Engineer: Which surface does this nanobody cover on its target, a DUF2199 domain-containing protein from Mucilaginibacter?

Target: MCDAKILSQKGTSVVSRCSECQCLFIWHHNLILSFTPDQFIQFKNFAIDLDFGDHSFPFPDGQERVVMRTPVNDIQLTFTVDEWEDFHVAMDEAIYMQEIYALVDGGK

Starting nanobody: QLQLQESGPGLVKPSETLSLTCTVSGGSVRDNKYDWSWIRQPPGKGLEWIGHIGPFFQTKYNPSLENRVTISVDTSKNQFSLKLSSVTAADTAVYYCARTRWRPLGPNELDYRGQGTLVTVSS

Here is the predicted structure of the unmutated complex.
């Protein structure tokens, strides 16, 4: 049975990890994205390299949003500037919490 | 300066697998703005898109070829590759690797193409 643990939560973004299979999940609004540990790092690095100013455009509601690709060709995520900041914070904190848990578990 | 260089055998026997590699210099196959594409031009015909691979290693292939095509990336060598199985004479063409700019709300745009390499399928 997968016993998921929340690693981080900021705004509309939550990152969790299953302690049994080590898969990571990003919960964002009405979506759940699932990753192996290596896939999560690639996704985070992809997000870090994507600058809001260079990859945003106006939406019909008048707000600018960045459009970010996912590993699924036909699905993209969109973020307002505040959502984008929260998303990065959530992913950064998730990496940090994984490092902390690795140090505790490695001391066993 | 970005450069793309195709390499691989110029002659392939029918029913075998065509295998090409594109070496990227002056840029990275991991760049999140781009897809890495293969296109070909059979003799006397127009360009045909084969497929591409993106920064999450997600692939998309021309539906007419998808059962026979594999595109992959070797990030350690900064290369991407094409394998086309079960070739026939119809697969004789000049093969190009290319970089295309990904766009969220429009068609991808080709911005760099290699010089091309002729692959002949013949006994």
């Amino acid at each position: 049975m997968c016993d998921a643990k929340i690693l981080s939560q900021k705004g509309t973004s939550v990152v969790s990890r299953c302690s049994e299979c080590q898969c990571l999940f990003i919960w964002h609004h009405n979506l759940i994205l699932s990753f192996t540990p290596d896939q999560f790092i690639q996704f985070k690095n992809f997000a870090i390299d994507l600058d809001f100013g260079d990859h945003s455009f106006p939406f019909p509601d008048g707000q600018e949003r960045v459009v970010m690709r996912t590993p699924v060709n036909d699905i993209q995520l969109t973020f307002t500037v505040d959502e984008w900041e929260d998303f990065h914070v959530a992913m950064d904190e998730a990496i940090y919490m994984q490092e902390i848990y690795a140090l505790v578990d490695g001391g066993k | 300066q970005l450069q793309l260089q195709e390499s691989g055998p110029g002659l392939v026997k029918p029913s075998e697998t065509l295998s090409l590699t594109c070496t990227v210099s002056g840029g990275s196959v991991r760049d999140n703005k781009y897809d890495w594409s293969w296109i070909r031009q059979p003799p006397g015909k127009g360009l045909e898109w084969i497929g591409h691979i993106g920064p999450f290693f997600q692939t998309k292939y021309n539906p007419s070829l998808e059962n026979r095509v594999t595109i992959s990336v070797d990030t350690s060598k900064n290369q991407f590759s094409l394998k086309l199985s079960s070739v026939t004479a119809a697969d004789t063409a000049v093969y190009y690797c290319a970089r295309t700019r990904w766009r969220p709300l429009g068609p991808n745009e080709l911005d760099y193409r290699g010089q091309g390499t002729l692959v002949t399928v013949s006994s």

Analyst: It covers a patch that includes the target's helical F43, F46 and H55, strand residues F57, V67 and R69, and the loop from T70 to N73. Every structure and binding outcome here is predicted, with nothing measured. Numbering is sequential along each chain, not by an antibody scheme.

Engineer: What do the binder substitutions D35W and W102D do?

Analyst: They bring a large predicted loss. In the starting design, our incumbent, D35 in CDR1 forms a salt bridge with target R69, while W102 in CDR3 lies against target V67, R69 and Q76. The variant has no reliable pose, but losing both charge pairing and aromatic cover around that arginine is a plausible cause.

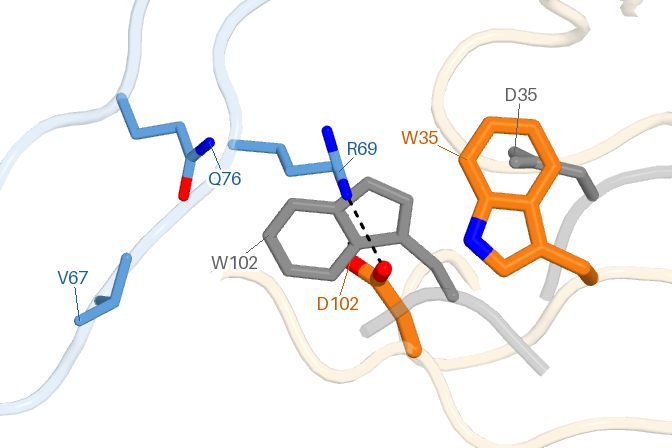
Binder W102D and D35W, old side chains gray and new ones orange, with target V67, R69 and Q76 in blue. Dashes in these pictures mark polar contacts in a single prediction; the description keeps to bonds found in a majority of the models.

Engineer: How about F57G, Q58T and W102P?

Analyst: That variant is predicted to bind more weakly. In the incumbent's CDR2, F57 grazes target Q42 and Q58 rests on target N73. The new pose is uncertain. Proline probably cannot replace the tryptophan's broad surface, though the CDR2 substitutions may also contribute.

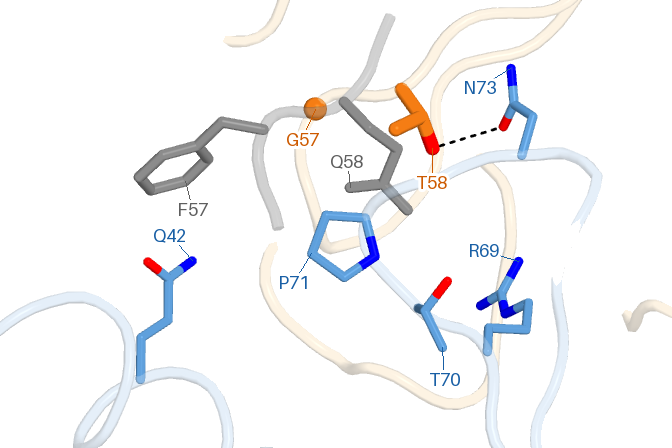
Binder Q58T and F57G, with target Q42, P71 and N73.

Engineer: And K33T with P55K?

Analyst: Predicted affinity holds level, so the incumbent stays. In CDR1, T33 trades target H55 for F46, D49, L50 and a backbone hydrogen bond to R69. In CDR2, K55 keeps proline's contacts with target F46 and R69 and adds hydrogen bonds to N73 and the T70 backbone. Binder N32 and T59 lose hydrogen bonds, however, perhaps cancelling the benefit.

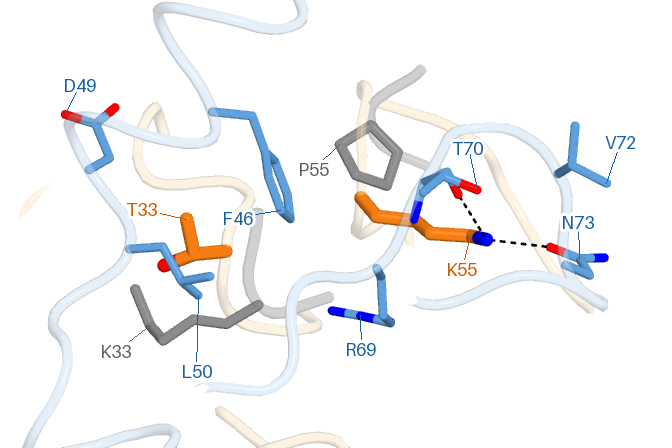
Binder P55K and K33T, with target F46, L50, R69, T70 and N73.

Engineer: What happens with T59R, P104D and L105D?

Analyst: The design comes out far behind in the prediction. The incumbent's T59 backbone bonds to target N73, and in CDR3, P104 and L105 sit on target F57, with P104 also reaching V67. No dependable pose emerges, but carboxylates would likely suit that nonpolar patch poorly.

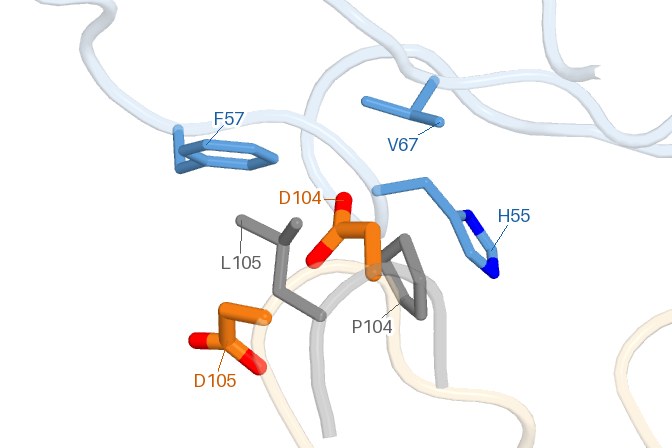
Binder P104D and L105D, with target H55, F57 and V67.

Engineer: Suppose D35W comes with Q58Y.

Analyst: Predicted affinity falls steeply. Tryptophan cannot form the salt bridge to target R69, and tyrosine adds bulk near target N73, though the variant cannot be placed with confidence. Both rounds containing D35W suggest the aspartate matters, but neither isolates it.

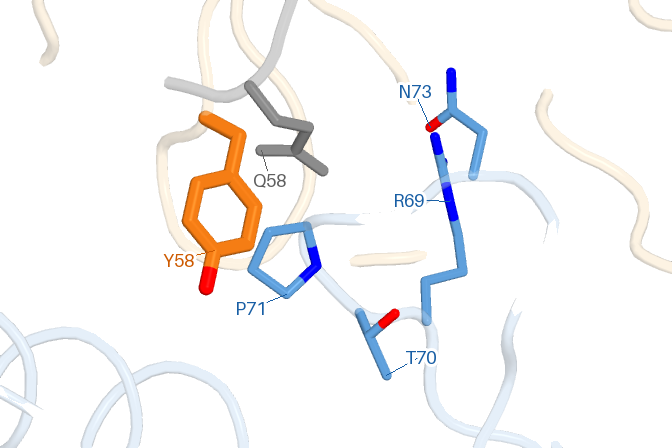
Binder Q58Y, with target R69, P71 and N73.

Engineer: What about R30Y, N32G and F56M?

Analyst: It is a tie in silico, and nothing carries forward. In CDR1, N32 lies against target F46 and D49 and hydrogen-bonds to F46 and R69, whereas glycine only skims F46 and R69. Y30 brushes target F46, where R30 has no stable partner. In CDR2, M56 preserves the phenylalanine's contacts with target F43, F46, R69, T70 and P71, so another large hydrophobic side chain seems acceptable.

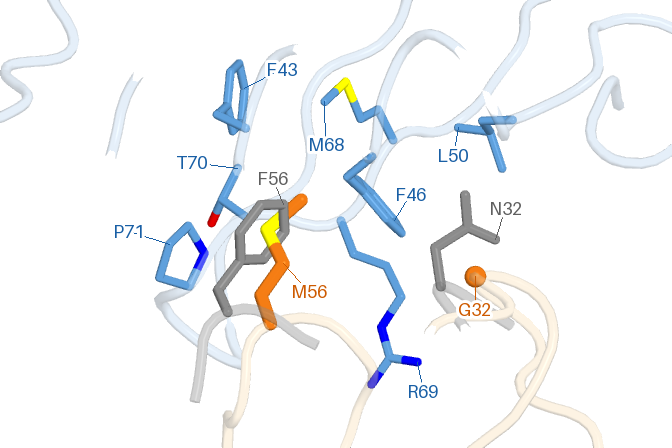
Binder F56M and N32G, with target F43, F46, R69 and P71.

Engineer: And K33Y, P55L and W102Y?

Analyst: Together they underperform in silico. They alter the binder's contact with target H55 and its packing around target R69. Without a trustworthy pose, the contacts cannot say which substitution is responsible.

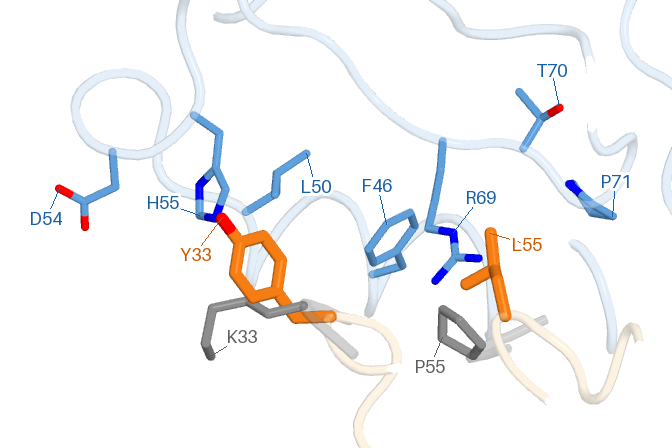
Binder P55L and K33Y, with target F46, H55 and R69.

Engineer: How do D31S, N32Y and Q58L fare?

Analyst: They give a predicted gain and form the new incumbent. Y32 spreads across target F46, L50, M68 and R69 and bonds to the V67 and R69 backbones. L58 reaches beyond target N73 to P71 and V72, S31 lightly meets target F46, and binder F56 picks up target Q42. Broader nonpolar contact may help, but the credit cannot be divided.

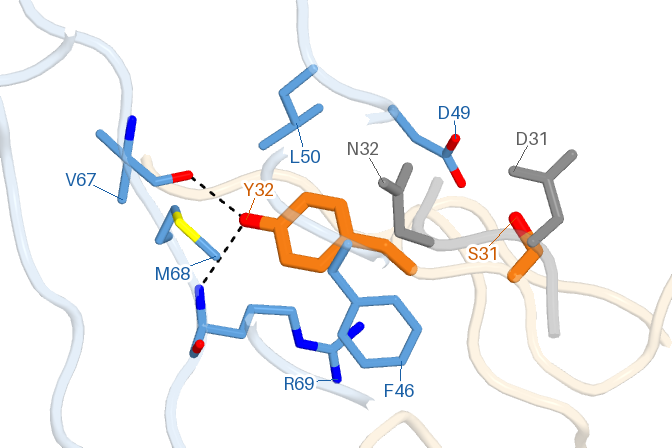
Binder N32Y and D31S, with target F46, L50, V67, M68 and R69.

Engineer: From there, what do Y32N, L58Q and T100E do?

Analyst: Predicted affinity rises, making this the incumbent, with only D31S and T100E separating it from the start. N32 keeps target F46, L50 and R69 but gives up M68 and V67, and Q58 only grazes target R69 and N73. E100 in CDR3, like the threonine, has no lasting target contact. Binder R30 and K33 gain target F46 and L50 respectively, yet the contacts do not clearly explain the result.

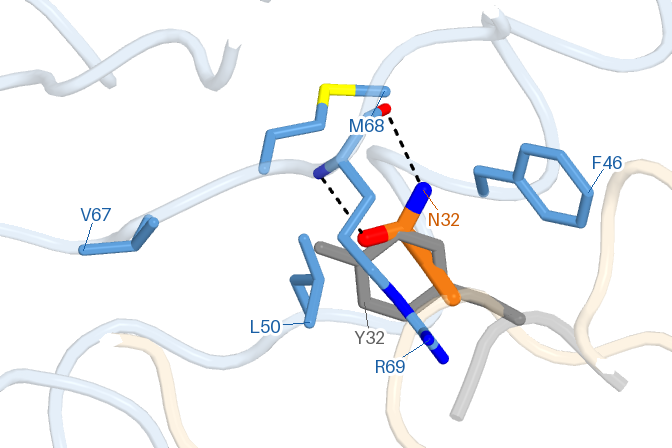
Binder Y32N, with target F46, L50 and R69.

Engineer: What about R30N with K33Y?

Analyst: This design is predicted to bind more tightly, and both substitutions carry forward. Y33 retains lysine's contacts with target L50 and H55, and adds packing and a hydrogen bond at V67. N30 stays on target F46 but leaves Q42. Binder F56 gains target Q39 and F43, and binder Q58 bonds to the target P71 backbone. The ring plausibly suits its nonpolar neighbors, although its effect is not isolated.

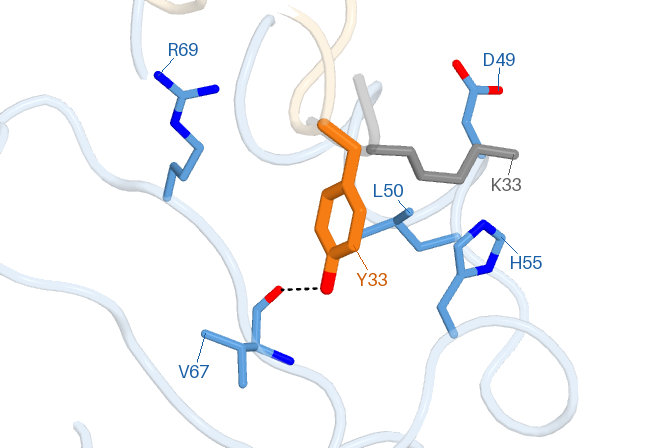
Binder K33Y, with target L50, H55 and V67.

Engineer: And Y34D with L105Y?

Analyst: The prediction is essentially unchanged, so the incumbent remains. Either residue at binder position 34 only brushes target R69. L105 has no persistent contact in this incumbent, and Y105 merely skims target P58 and F59. Both positions look peripheral.

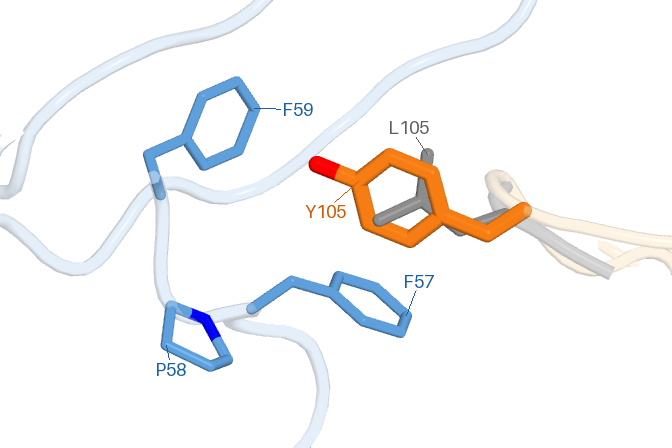
Binder L105Y, with target F57, P58 and F59.

Engineer: What do Y33K and F57D give?

Analyst: They draw level in silico and are not kept. K33 loses target V67 but holds L50 and H55, and D57 drops a faint contact with target Q42. New hydrogen bonds from binder N30 and Y34 to target Q42 and R69 may compensate. This cautions against crediting Y33 alone for the earlier gain.

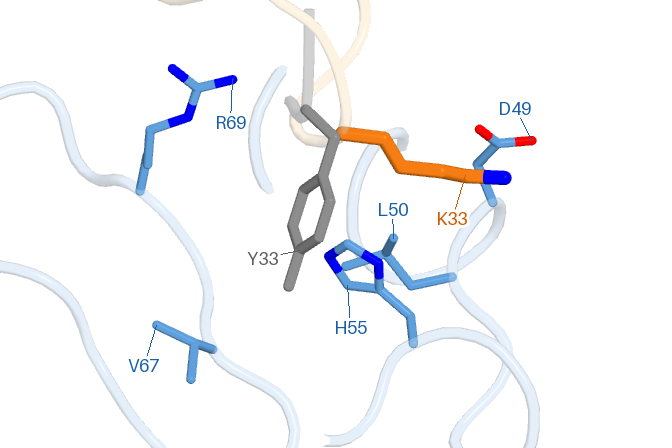
Binder Y33K, with target L50, H55 and V67.

Engineer: And if F57D comes with S31N and N32S?

Analyst: That is a predicted loss. S32 keeps target F46 and its own backbone bond to R69, but loses asparagine's packing on M68 and R69 and its bond to the R69 backbone. Binder Y33 stops packing against target V67, N31 stays marginal, and D57 again lacks a partner. Shortening residue 32 may contribute, but the earlier tie with glycine implies that any cost depends on context.

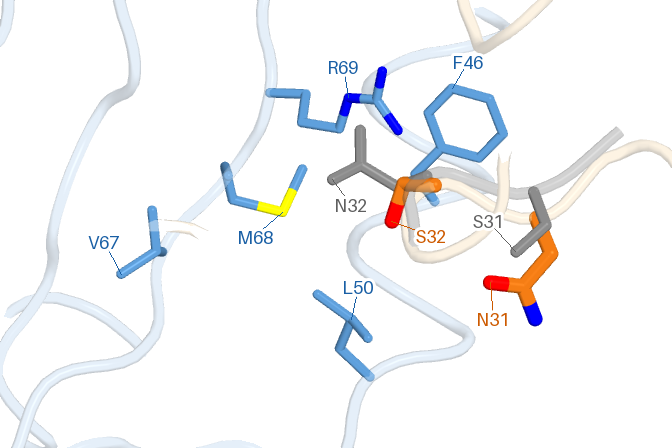
Binder N32S and S31N, with target F46, M68 and R69.

Engineer: How does N32Q with F56Q compare?

Analyst: It is predicted to bind far more weakly. Q56 keeps target F46, T70 and P71 but loses Q39, Q42 and F43. Q32 still bonds to target R69 but exchanges F46 and M68 for L50, and binder Y33 leaves target V67. Since methionine appears tolerated at 56, polarity there is a reasonable suspect, alongside the CDR1 changes.

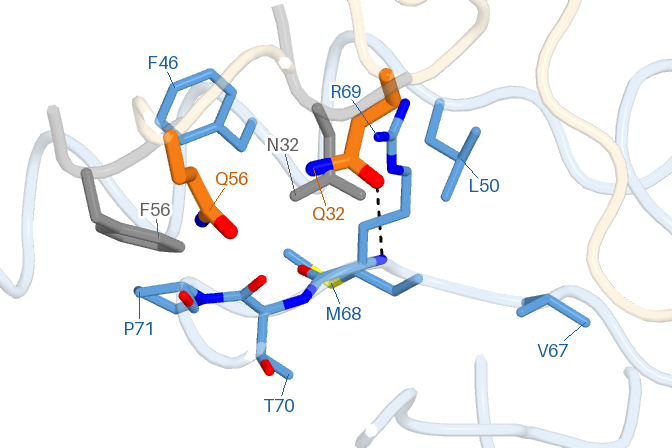
Binder F56Q and N32Q, with target F46, L50, R69, T70 and P71.

Engineer: What about S31I, Y34Q and P104G?

Analyst: Predicted affinity falls sharply. Proline rests on target F57 and V67, whereas glycine hardly reaches F57, and binder positions 31 and 34 lose their light contacts. The nanobody shifts, and its N32 loses the hydrogen bonds to target R69, bonding to D49 instead. Proline's packing and rigidity may help hold the pose.

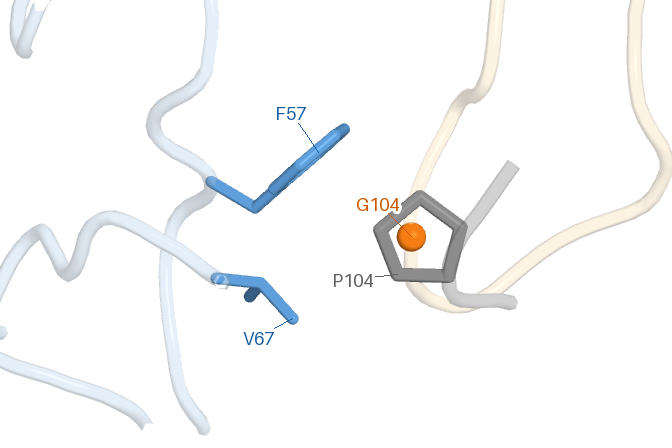
Binder P104G, with target F57 and V67.

Engineer: And N32Y with Y33D?

Analyst: The pair underperforms badly in silico. D33 gives up tyrosine's hold on target L50, H55 and V67, only grazing H55 and R69, and binder W102 also loses V67. Y32 makes much the same contacts as in its earlier, favorable round, so a short carboxylate beside nonpolar residues is the likelier problem.

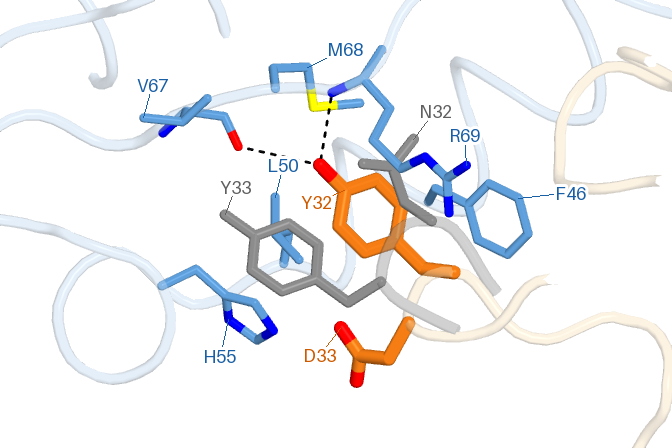
Binder N32Y and Y33D, with target F46, L50, H55, V67 and R69.

Engineer: Which design is best overall?

Analyst: The incumbent carrying R30N, D31S, K33Y and T100E comes out far ahead of the start in the prediction, with a confidently modelled interface.

Final nanobody: QLQLQESGPGLVKPSETLSLTCTVSGGSVNSNYYDWSWIRQPPGKGLEWIGHIGPFFQTKYNPSLENRVTISVDTSKNQFSLKLSSVTAADTAVYYCARERWRPLGPNELDYRGQGTLVTVSS

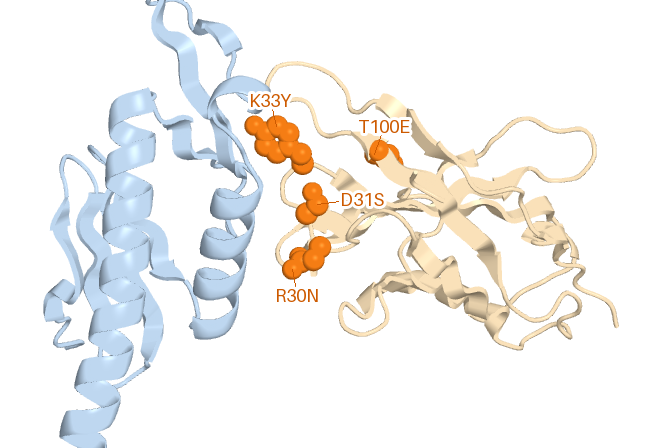
The final complex, with the target pale blue, the binder pale orange and side chains that differ from the start as orange spheres.

Engineer: So what does this target want from a binder?

Analyst: The predictions favor surrounding target R69 with an acid at binder position 35, a hydrogen-bonding residue such as asparagine at 32, and the rings of P55 and W102. They favor a large hydrophobic side chain at 56 against target F43, F46 and P71, and proline at 104 against target F57 and V67. At 33, tyrosine or lysine can span target L50 and H55, while 34, 57 and 105 look more permissive.

Because the substitutions come in groups, these preferences are inferences. The predictions argue against replacing binder D35 or W102, putting glutamine at 56 or glycine at 104, and placing aspartate at 33 or 104, where it would face nonpolar target surface.